# Edits to a nanobody modelled against a DUF2949 domain-containing protein

The target was a DUF2949 domain-containing protein from Cyanophyceae.

Target sequence: MENRRFAQFVRFLEADLAIPTSDLLLALRHSEQNLSILPMILWQYGLISVTQLDQIFDWLYGNV

Starting nanobody, numbered sequentially along the chain: EVQLVESGGGLVQPGGSLRLSCAASGFTISSYVMSWVRQAPGKGLEWIGTIMSSGRTYYNPSLKSLVTISRDNSKNTLYLQMNSLRAEDTATYYCAAQEATDTPTGSPRKIYWGQGTTVTVSS

Co-folded model of the target and the binder:
């Protein structure tokens, strides 16, 4: 993931979805920098709802 | 009682295709977040993809071109179609289920796992 896109993704998670920075840092540590699995890590740790999981996946992988 | 049973694994030649099934009982799969995960010998777990309760699918980008996840709600069964298989796709493949909840749980989510089905890609 390019640095600009990564910064936009973090802003989306923190600003739009209101995910606390501490929860995000925890999930990033467990993803071992693999951002493709970050949504499943957030979901697995109970940090997001199913609606938020769908929104995050849609942001990352949605085409339209 | 929640149960997941994978089937359809076996020996396949490189370049071949295989469809795995995951038959679910004790819950309705359309109310769950359903995932496929694999583990190659001596390796950790690798997420393949997830079908949301809505029916939308999302994939590990490294595997997206090889796999398709679908479900048949009338049979309460999840599927993984795999194409153009390679030796590195040799693994045990698991299905996993988690309740689709509209709120964060604040604690790790319960995962219901199947026993797995083994795929060996070898010439």
């Amino acid at each position: 993931m390019e640095n600009r896109r990564f910064a936009q993704f973090v802003r989306f998670l923190e600003a739009d979805l209101a995910i606390p920075t501490s929860d995000l840092l925890l999930a990033l540590r467990h993803s071992e920098q693999n951002l493709s699995i970050l949504p499943m890590i957030l979901w697995q740790y109970g940090l997001i709802s199913v609606t938020q999981l769908d929104q995050i996946f849609d942001w990352l992988y949605g085409n339209v | 009682e929640v149960q997941l049973v994978e089937s359809g694994g076996g020996l396949v030649q490189p370049g071949g295709s295989l469809r795995l099934s995951c038959a679910a009982s004790g819950f309705t799969i359309s109310s769950y977040v359903m995932s496929w995960v694999r583990q190659a010998p001596g390796k950790g777990l690798e997420w393949i993809g997830t079908i949301m309760s809505s029916g939308r699918t999302y994939y590990n980008p490294s595997l997206k071109s090889l796999v398709t996840i679908s479900r048949d709600n009338s049979k309460n069964t999840l599927y993984l179609q795999m194409n153009s298989l390679r030796a590195e796709d040799t693994a045990t493949y698991y299905c996993a289920a988690q309740e689709a909840t509209d709120t964060p749980t604040g604690s790790p989510r319960k995962i219901y796992w199947g026993q797995g089905t083994t795929v060996t890609v070898s010439s």

All structures and binding effects described here were computed predictions rather than measurements.

1. The edits S107E and P108I, both in the binder's CDR3 loop, left predicted binding about the same as in the starting design, which remained the parent. Ser107 and Pro108 had only grazed target Gln44, Tyr45 and Gly46, and Glu107 did likewise. Ile108 settled against target Tyr45, a reasonable partner for a hydrophobic side chain, but the added contact brought no evident gain.

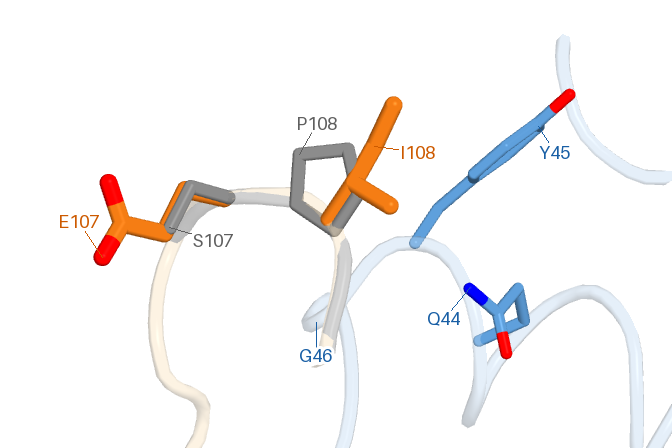
P108I and S107E beside target Gln44, Tyr45 and Gly46, with old side chains in gray, new ones in orange and target residues in blue. In every panel, a dashed line is a polar contact in that particular model; the description keeps to bonds found in a majority of the models.

2. With P108L alone, the design was about as likely to bind as the parent, by the model, and the edit was not kept. Leucine, like isoleucine, turned proline's glancing approach into packing against target Tyr45. Hydrophobic contact at this spot appeared to add little.

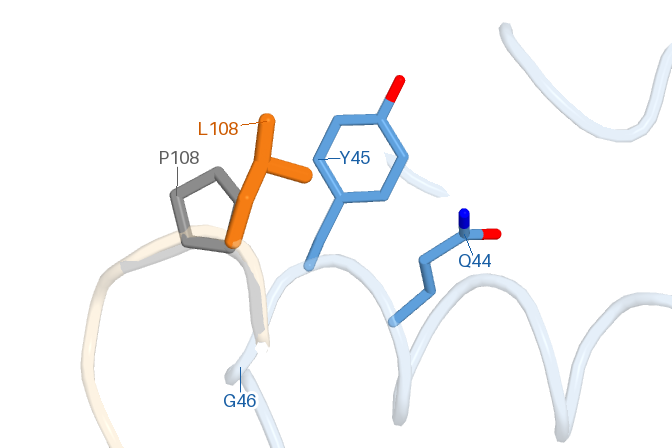
P108L beside target Gln44, Tyr45 and Gly46.

3. The design combining Y58I in CDR2 with D102I in CDR3 was predicted to bind far worse and was dropped. In the parent, Tyr58 hydrogen-bonded to target Asp54 and lay against Phe57 and Tyr61, while binder Asp102 only skirted target Ser49, Val50 and Thr51. The edited binder could not be placed reliably, so its contacts were unknown. Isoleucine lacks tyrosine's ring and hydroxyl, which may have mattered, but either edit could have been responsible.

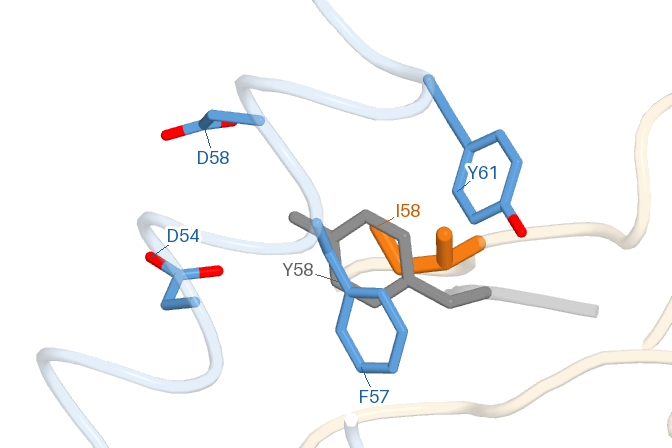
Y58I with target Asp54, Phe57, Asp58 and Tyr61.

4. Together, M52I in CDR2 and T101Y in CDR3 were expected to reduce affinity, and the parent was retained. Binder Met52 had rested on target Leu53, Asp54 and Phe57, and binder Thr101 had shared a main-chain hydrogen bond with target Val50. No dependable arrangement emerged for the new complex. Branched isoleucine may have fitted less well than flexible methionine, or the bulky tyrosine may have disturbed CDR3.

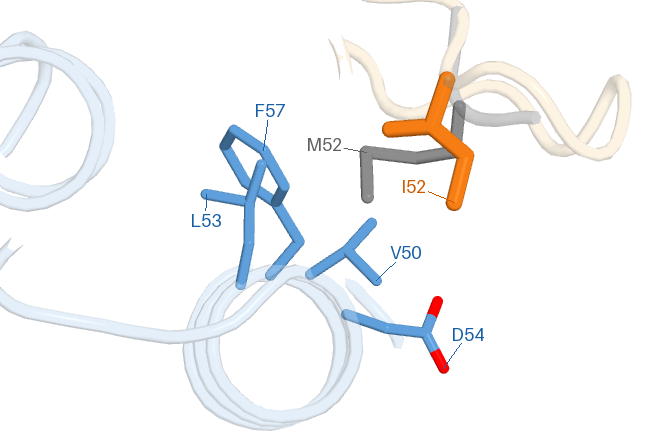
M52I with target Val50, Leu53, Asp54 and Phe57.

5. With E99K and S107E in CDR3, the modelled interface improved, and this design became the parent. Binder residue 99 had only marginal contact with target Trp43 before and after, as did residue 107 with target Gln44, Tyr45 and Gly46. The contacts did not explain the gain. S107E had also been part of the neutral design 1, which hinted at a role for the charge reversal at 99, but neither edit was tested alone.

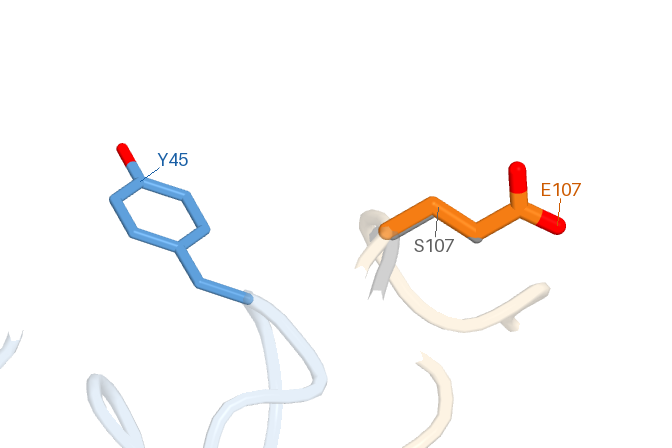
S107E near target Tyr45.

6. The CDR3 edit T105I made the nanobody less likely to bind, by the model, and was set aside. The main-chain hydrogen bond from Thr105 to target Gly46 gave way to a faint contact. Binder Ala100 and Thr101 also lost their hold on target Val50, and binder Gln98 its hydrogen bond to target Gln44. New contacts from binder Asp102 to target Ser49 and Val50, and a salt bridge from binder Arg56 to target Asp54, apparently did not offset this shift in the loop.

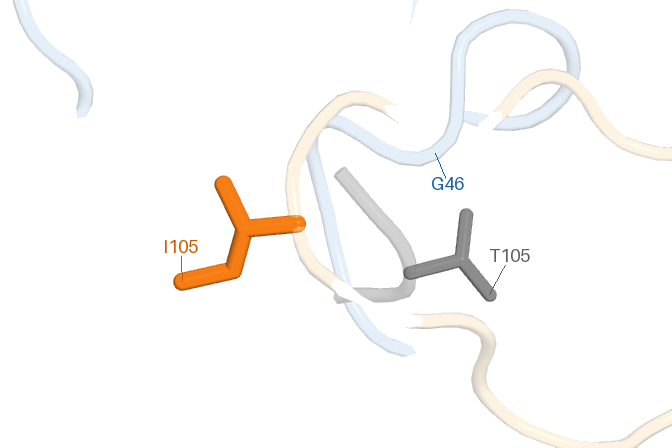
T105I beside target Gly46.

7. D102A, in CDR3, was expected to reduce affinity sharply and was not carried forward. Asp102 had only brushed target Ser49 and Val50, yet the alanine design had no well-defined position on the target. Direct contacts could not account for this, although the aspartate might have supported the loop's shape. The result also cautioned against blaming design 3 on Y58I alone.

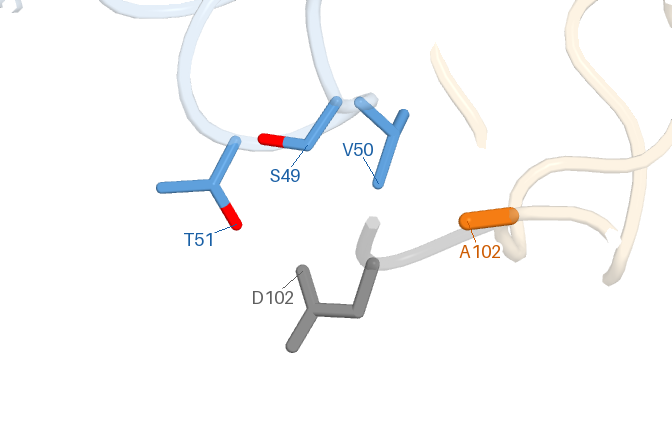
D102A laid onto the parent's pose, with target Ser49, Val50 and Thr51.

8. The design carrying Q98A and P108R in CDR3 was predicted to bind better and replaced the parent. Ala98 gave up glutamine's hydrogen bonds to target Trp43 and Gln44 but stayed against Trp43. Where proline had made little contact, Arg108 both lay along target Tyr45 and hydrogen-bonded to it, as its long chain and polar tip allow.

Elsewhere, binder Val33 reached target Leu53 and binder Tyr58 engaged target Asp54 more fully, while binder Trp47 and Thr50 left target Met40 and binder Pro61 left target Ser36. The nanobody seemed to have reseated itself, though this design did not separate the two edits.

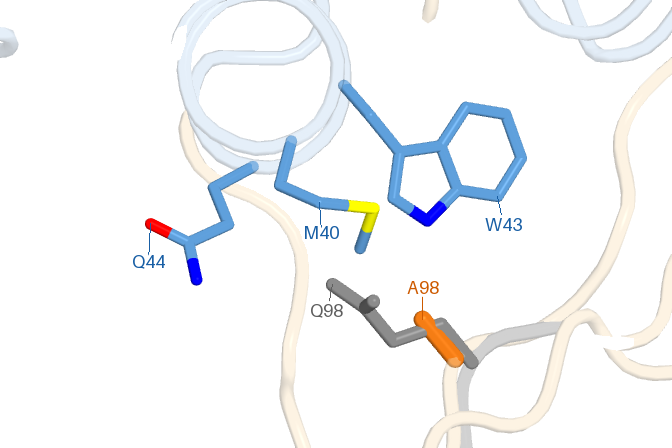
Q98A with target Met40, Trp43 and Gln44.

9. After R108I and K110P in CDR3, the modelled interface deteriorated, so the parent stood. Ile108 leaned on target Gln44 in place of arginine's packing and hydrogen bond with Tyr45. Binder residue 110 had no persistent target contact in either form, but proline could have constrained the loop. Binder Val33 lost its packing with target Trp43, and binder Ala100 and Thr101 their contacts with target Val50, while the framework gained contacts with target Asn34 and Ser36. Either edit could have caused the decline.

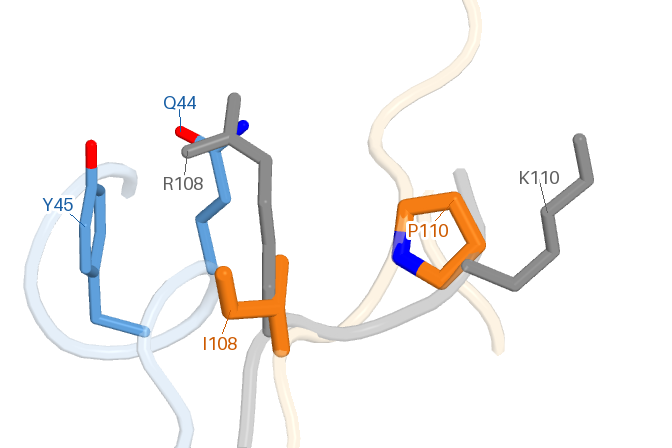
R108I and K110P with target Gln44 and Tyr45.

10. V33F, in CDR1, was expected to enhance affinity and was carried into the new parent. Phe33 met the same target residues as valine, Trp43 and Leu53, and its larger aromatic ring plausibly covered this hydrophobic patch better. Binder Ser35 also gained contact with target Met40, and framework Leu45 met target Ile37 and hydrogen-bonded through its backbone to Asn34. Packing between binder Pro104 and target Leu47 was lost.

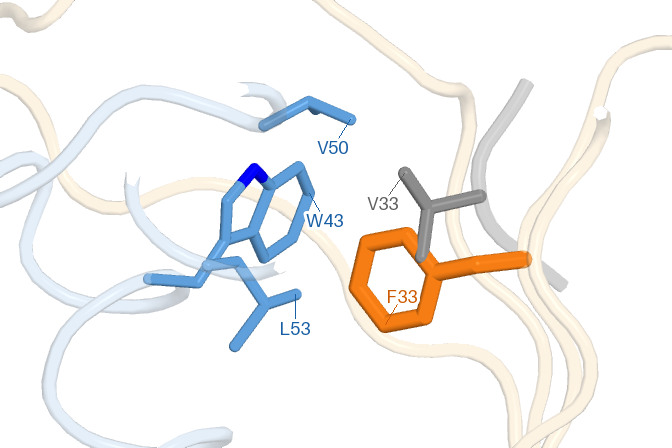
V33F with target Trp43, Val50 and Leu53.

11. T105I, tried again on this parent, left predicted binding essentially unchanged and was not adopted. Thr105 now only grazed target Gly46, and Ile105 rested against target Ile48. Unlike in design 6, there was no main-chain hydrogen bond at this position to lose, which may explain why the same edit was tolerated.

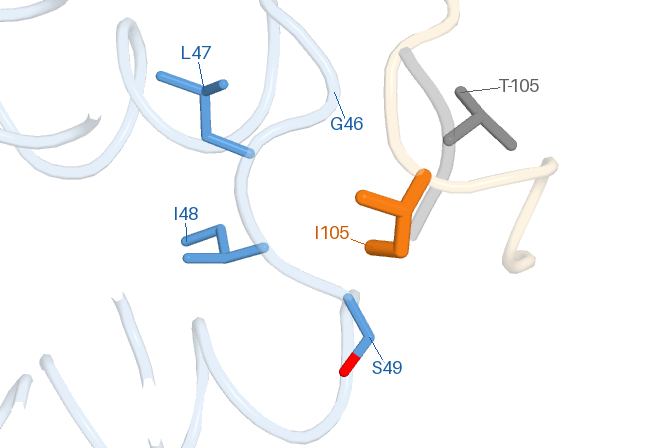
T105I with target Gly46, Leu47, Ile48 and Ser49.

12. A98Q and T101V, both in CDR3, made the design far less likely to bind, by the model, and were discarded. Alanine had contacted only target Trp43, whereas Gln98 also pressed on Met40 and hydrogen-bonded to its backbone. Binder residue 101 stayed peripheral, keeping a light touch on target Trp43 but not Val50. Although some contacts formed elsewhere, binder Tyr58 lost its packing with target Asp54 and its bond to that residue's backbone, and binder Arg109 came away from target Gly46.

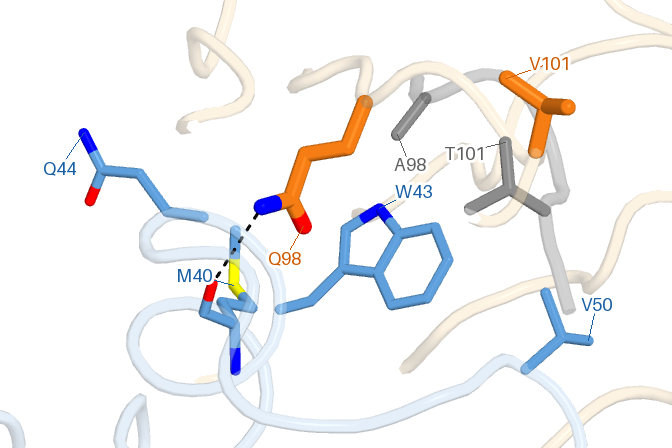
A98Q and T101V with target Met40, Trp43, Gln44 and Val50.

13. With A98Q alone, the design was again predicted to bind far worse, and Ala98 was retained. Gln98 made the same contacts with target Met40 and Trp43 as in design 12. Binder Val37 and Lys99 gained contacts with that region, while binder Met52 and Tyr58 loosened on target Asp54. Glutamine was thus sufficient for the loss on this parent, perhaps because its bulk tilted CDR2 away from the target.

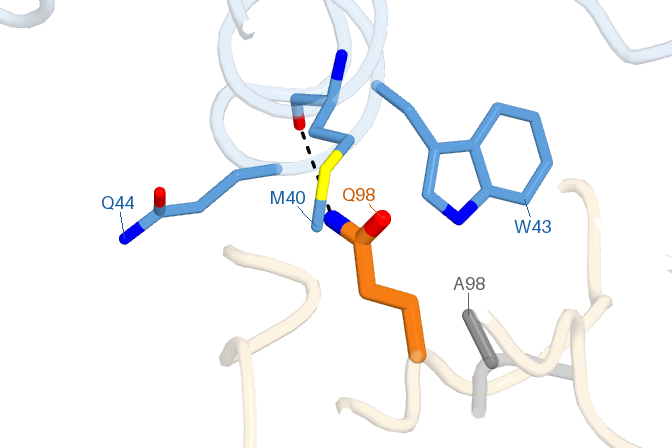
A98Q with target Met40, Trp43 and Gln44.

14. When Y58I in CDR2 was paired with D102N in CDR3, the modelled interface deteriorated greatly, and neither edit was kept. Tyr58 had hydrogen-bonded to the side chain and backbone of target Asp54 and nestled among Asp54, Phe57, Asp58 and Gly62. Binder Asp102 had merely skimmed target Ser49 and Val50. The new complex was too uncertain to read. Removing so well-connected a tyrosine was a plausible cause, but position 102 had already been sensitive on its own.

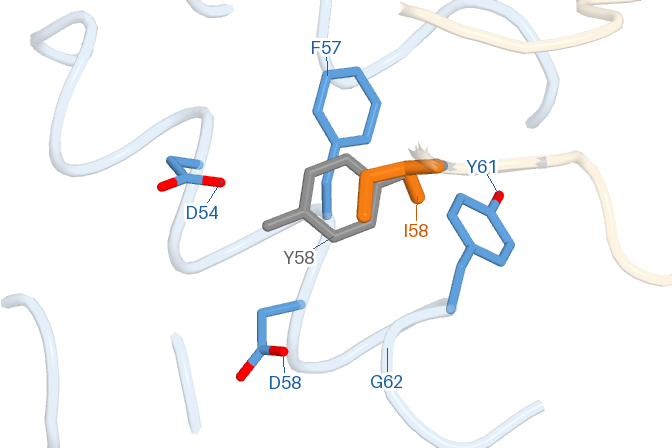
Y58I laid onto the parent's pose, with target Asp54, Phe57, Asp58, Tyr61 and Gly62.

15. T101V alone, in CDR3, was expected to have little effect on affinity, and the parent was unchanged. Thr101 had lightly touched target Trp43 and Val50, and the similarly sized valine just reached Val50. The hydroxyl appeared dispensable, supporting A98Q as the source of the loss in design 12.

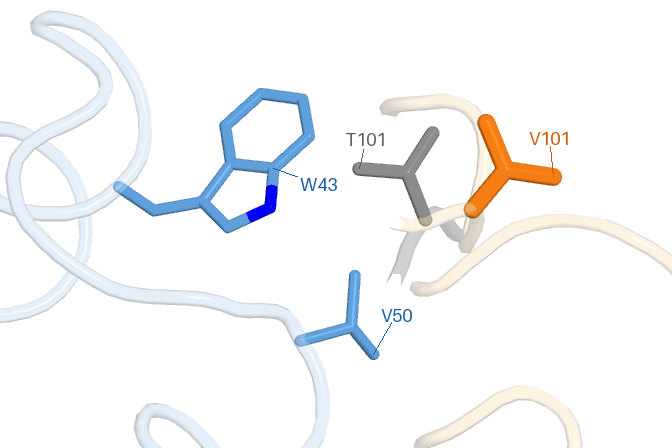
T101V near target Trp43 and Val50.

16. The design with R56S and Y59R in CDR2 was predicted to bind about as well as the parent and did not replace it. Ser56 gave up arginine's salt bridge to target Asp58 and only brushed Asp54. Arg59, like the tyrosine, grazed target Tyr61, and it also approached Val64. Binder Tyr58 lost its hydrogen bond to the backbone of target Asp54. Neither that bond nor the salt bridge seemed essential, unless Y59R compensated.

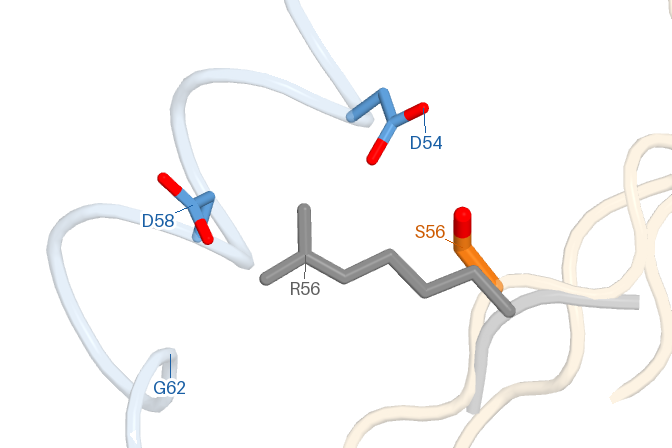
R56S with target Asp54, Asp58 and Gly62.

17. With T101S in CDR3, the modelled interface held steady, and the parent was kept. Serine made the same slight contacts as threonine with target Trp43 and Val50. Taken with design 15, this suggested that several small side chains suited the position equally.

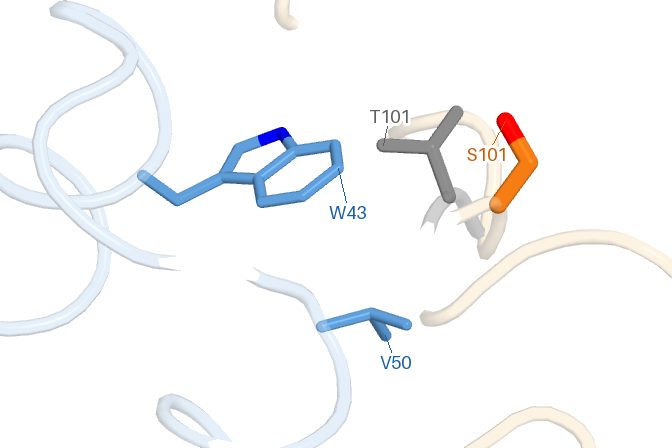
T101S near target Trp43 and Val50.

18. R56E, in CDR2, was expected to reduce affinity greatly and was rejected. In place of the salt bridge to target Asp58, Glu56 brought a negative charge close to both Asp54 and Asp58. Binder Tyr58 again lost its bond to the backbone of target Asp54. Because design 16 had tolerated losing both that bond and the salt bridge, charge repulsion was the likelier explanation.

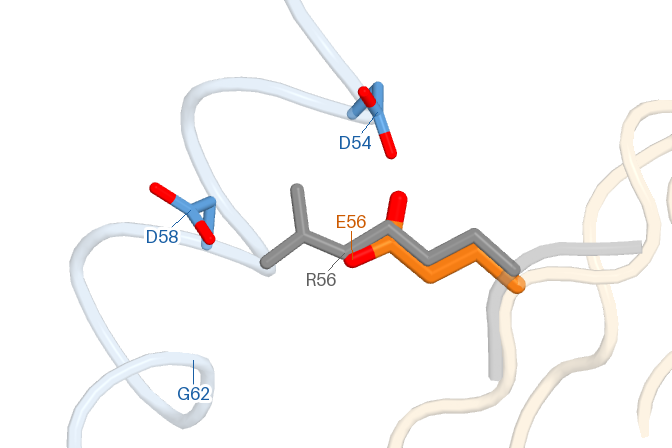
R56E with target Asp54, Asp58 and Gly62.

19. The CDR2 edit M52Y left the nanobody much less likely to bind, by the model, and was not retained. Met52 had lain against target Asp54 and Phe57. Tyr52 kept those contacts, added target Leu53 and hydrogen-bonded to the backbones of Leu53 and Asp54. However, binder Tyr58 lost its packing with target Asp54 and its bond to that backbone. The rigid new ring may have gained its contacts by displacing its neighbour.

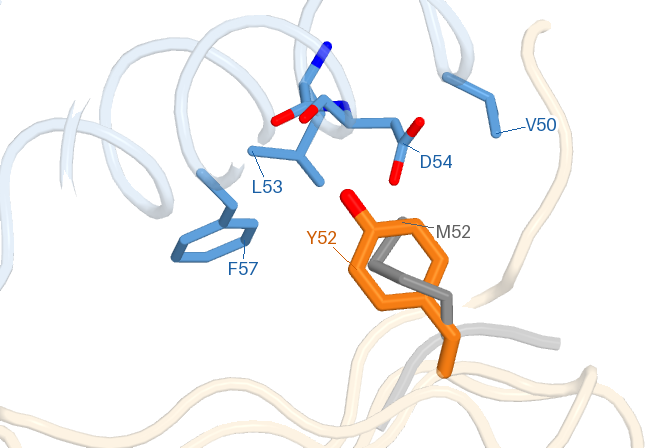
M52Y with target Val50, Leu53, Asp54 and Phe57.

Design 10 was the best overall. It carried V33F, Q98A, E99K, S107E and P108R, had a confidently modelled interface, and was predicted to bind far better than the starting nanobody.

Final sequence: EVQLVESGGGLVQPGGSLRLSCAASGFTISSYFMSWVRQAPGKGLEWIGTIMSSGRTYYNPSLKSLVTISRDNSKNTLYLQMNSLRAEDTATYYCAAAKATDTPTGERRKIYWGQGTTVTVSS

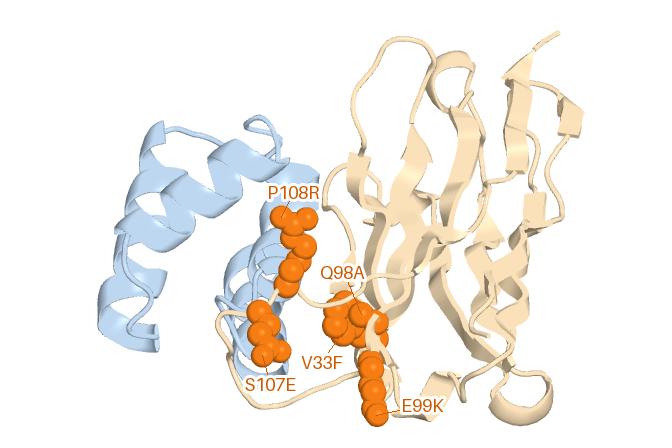
The whole final complex, with the target in pale blue, the binder in pale orange and side chains that differ from the start as orange spheres.

The predictions favored a binder that covered two parts of the target. Around target Met40, Trp43 and Leu53, they favored an aromatic ring at binder position 33 and a small side chain at 98, each supported by a single-edit comparison. Binder Arg108 offered both packing and a hydrogen bond to target Tyr45, although its benefit was never isolated, and hydrophobic replacements there gave no gain. Binder Arg109, Ile111 and Trp113 also held this region, with framework Leu45 and Trp47 extending the interface, but none of these was varied.

Around target Asp54, Phe57 and Asp58, the predictions favored flexible methionine at binder position 52, a ring with a hydrogen-bonding hydroxyl at 58, and a positive or neutral residue at 56. The case for Tyr58 rested on its contacts and on paired edits. Binder Asp102 appeared worth keeping despite its slight contact, whereas position 101 accepted serine or valine. The changes to avoid, by the model, were a negative charge at 56, alanine at 102, and glutamine at 98 or tyrosine at 52, both of which added local hydrogen bonds while loosening binder Tyr58 from the target.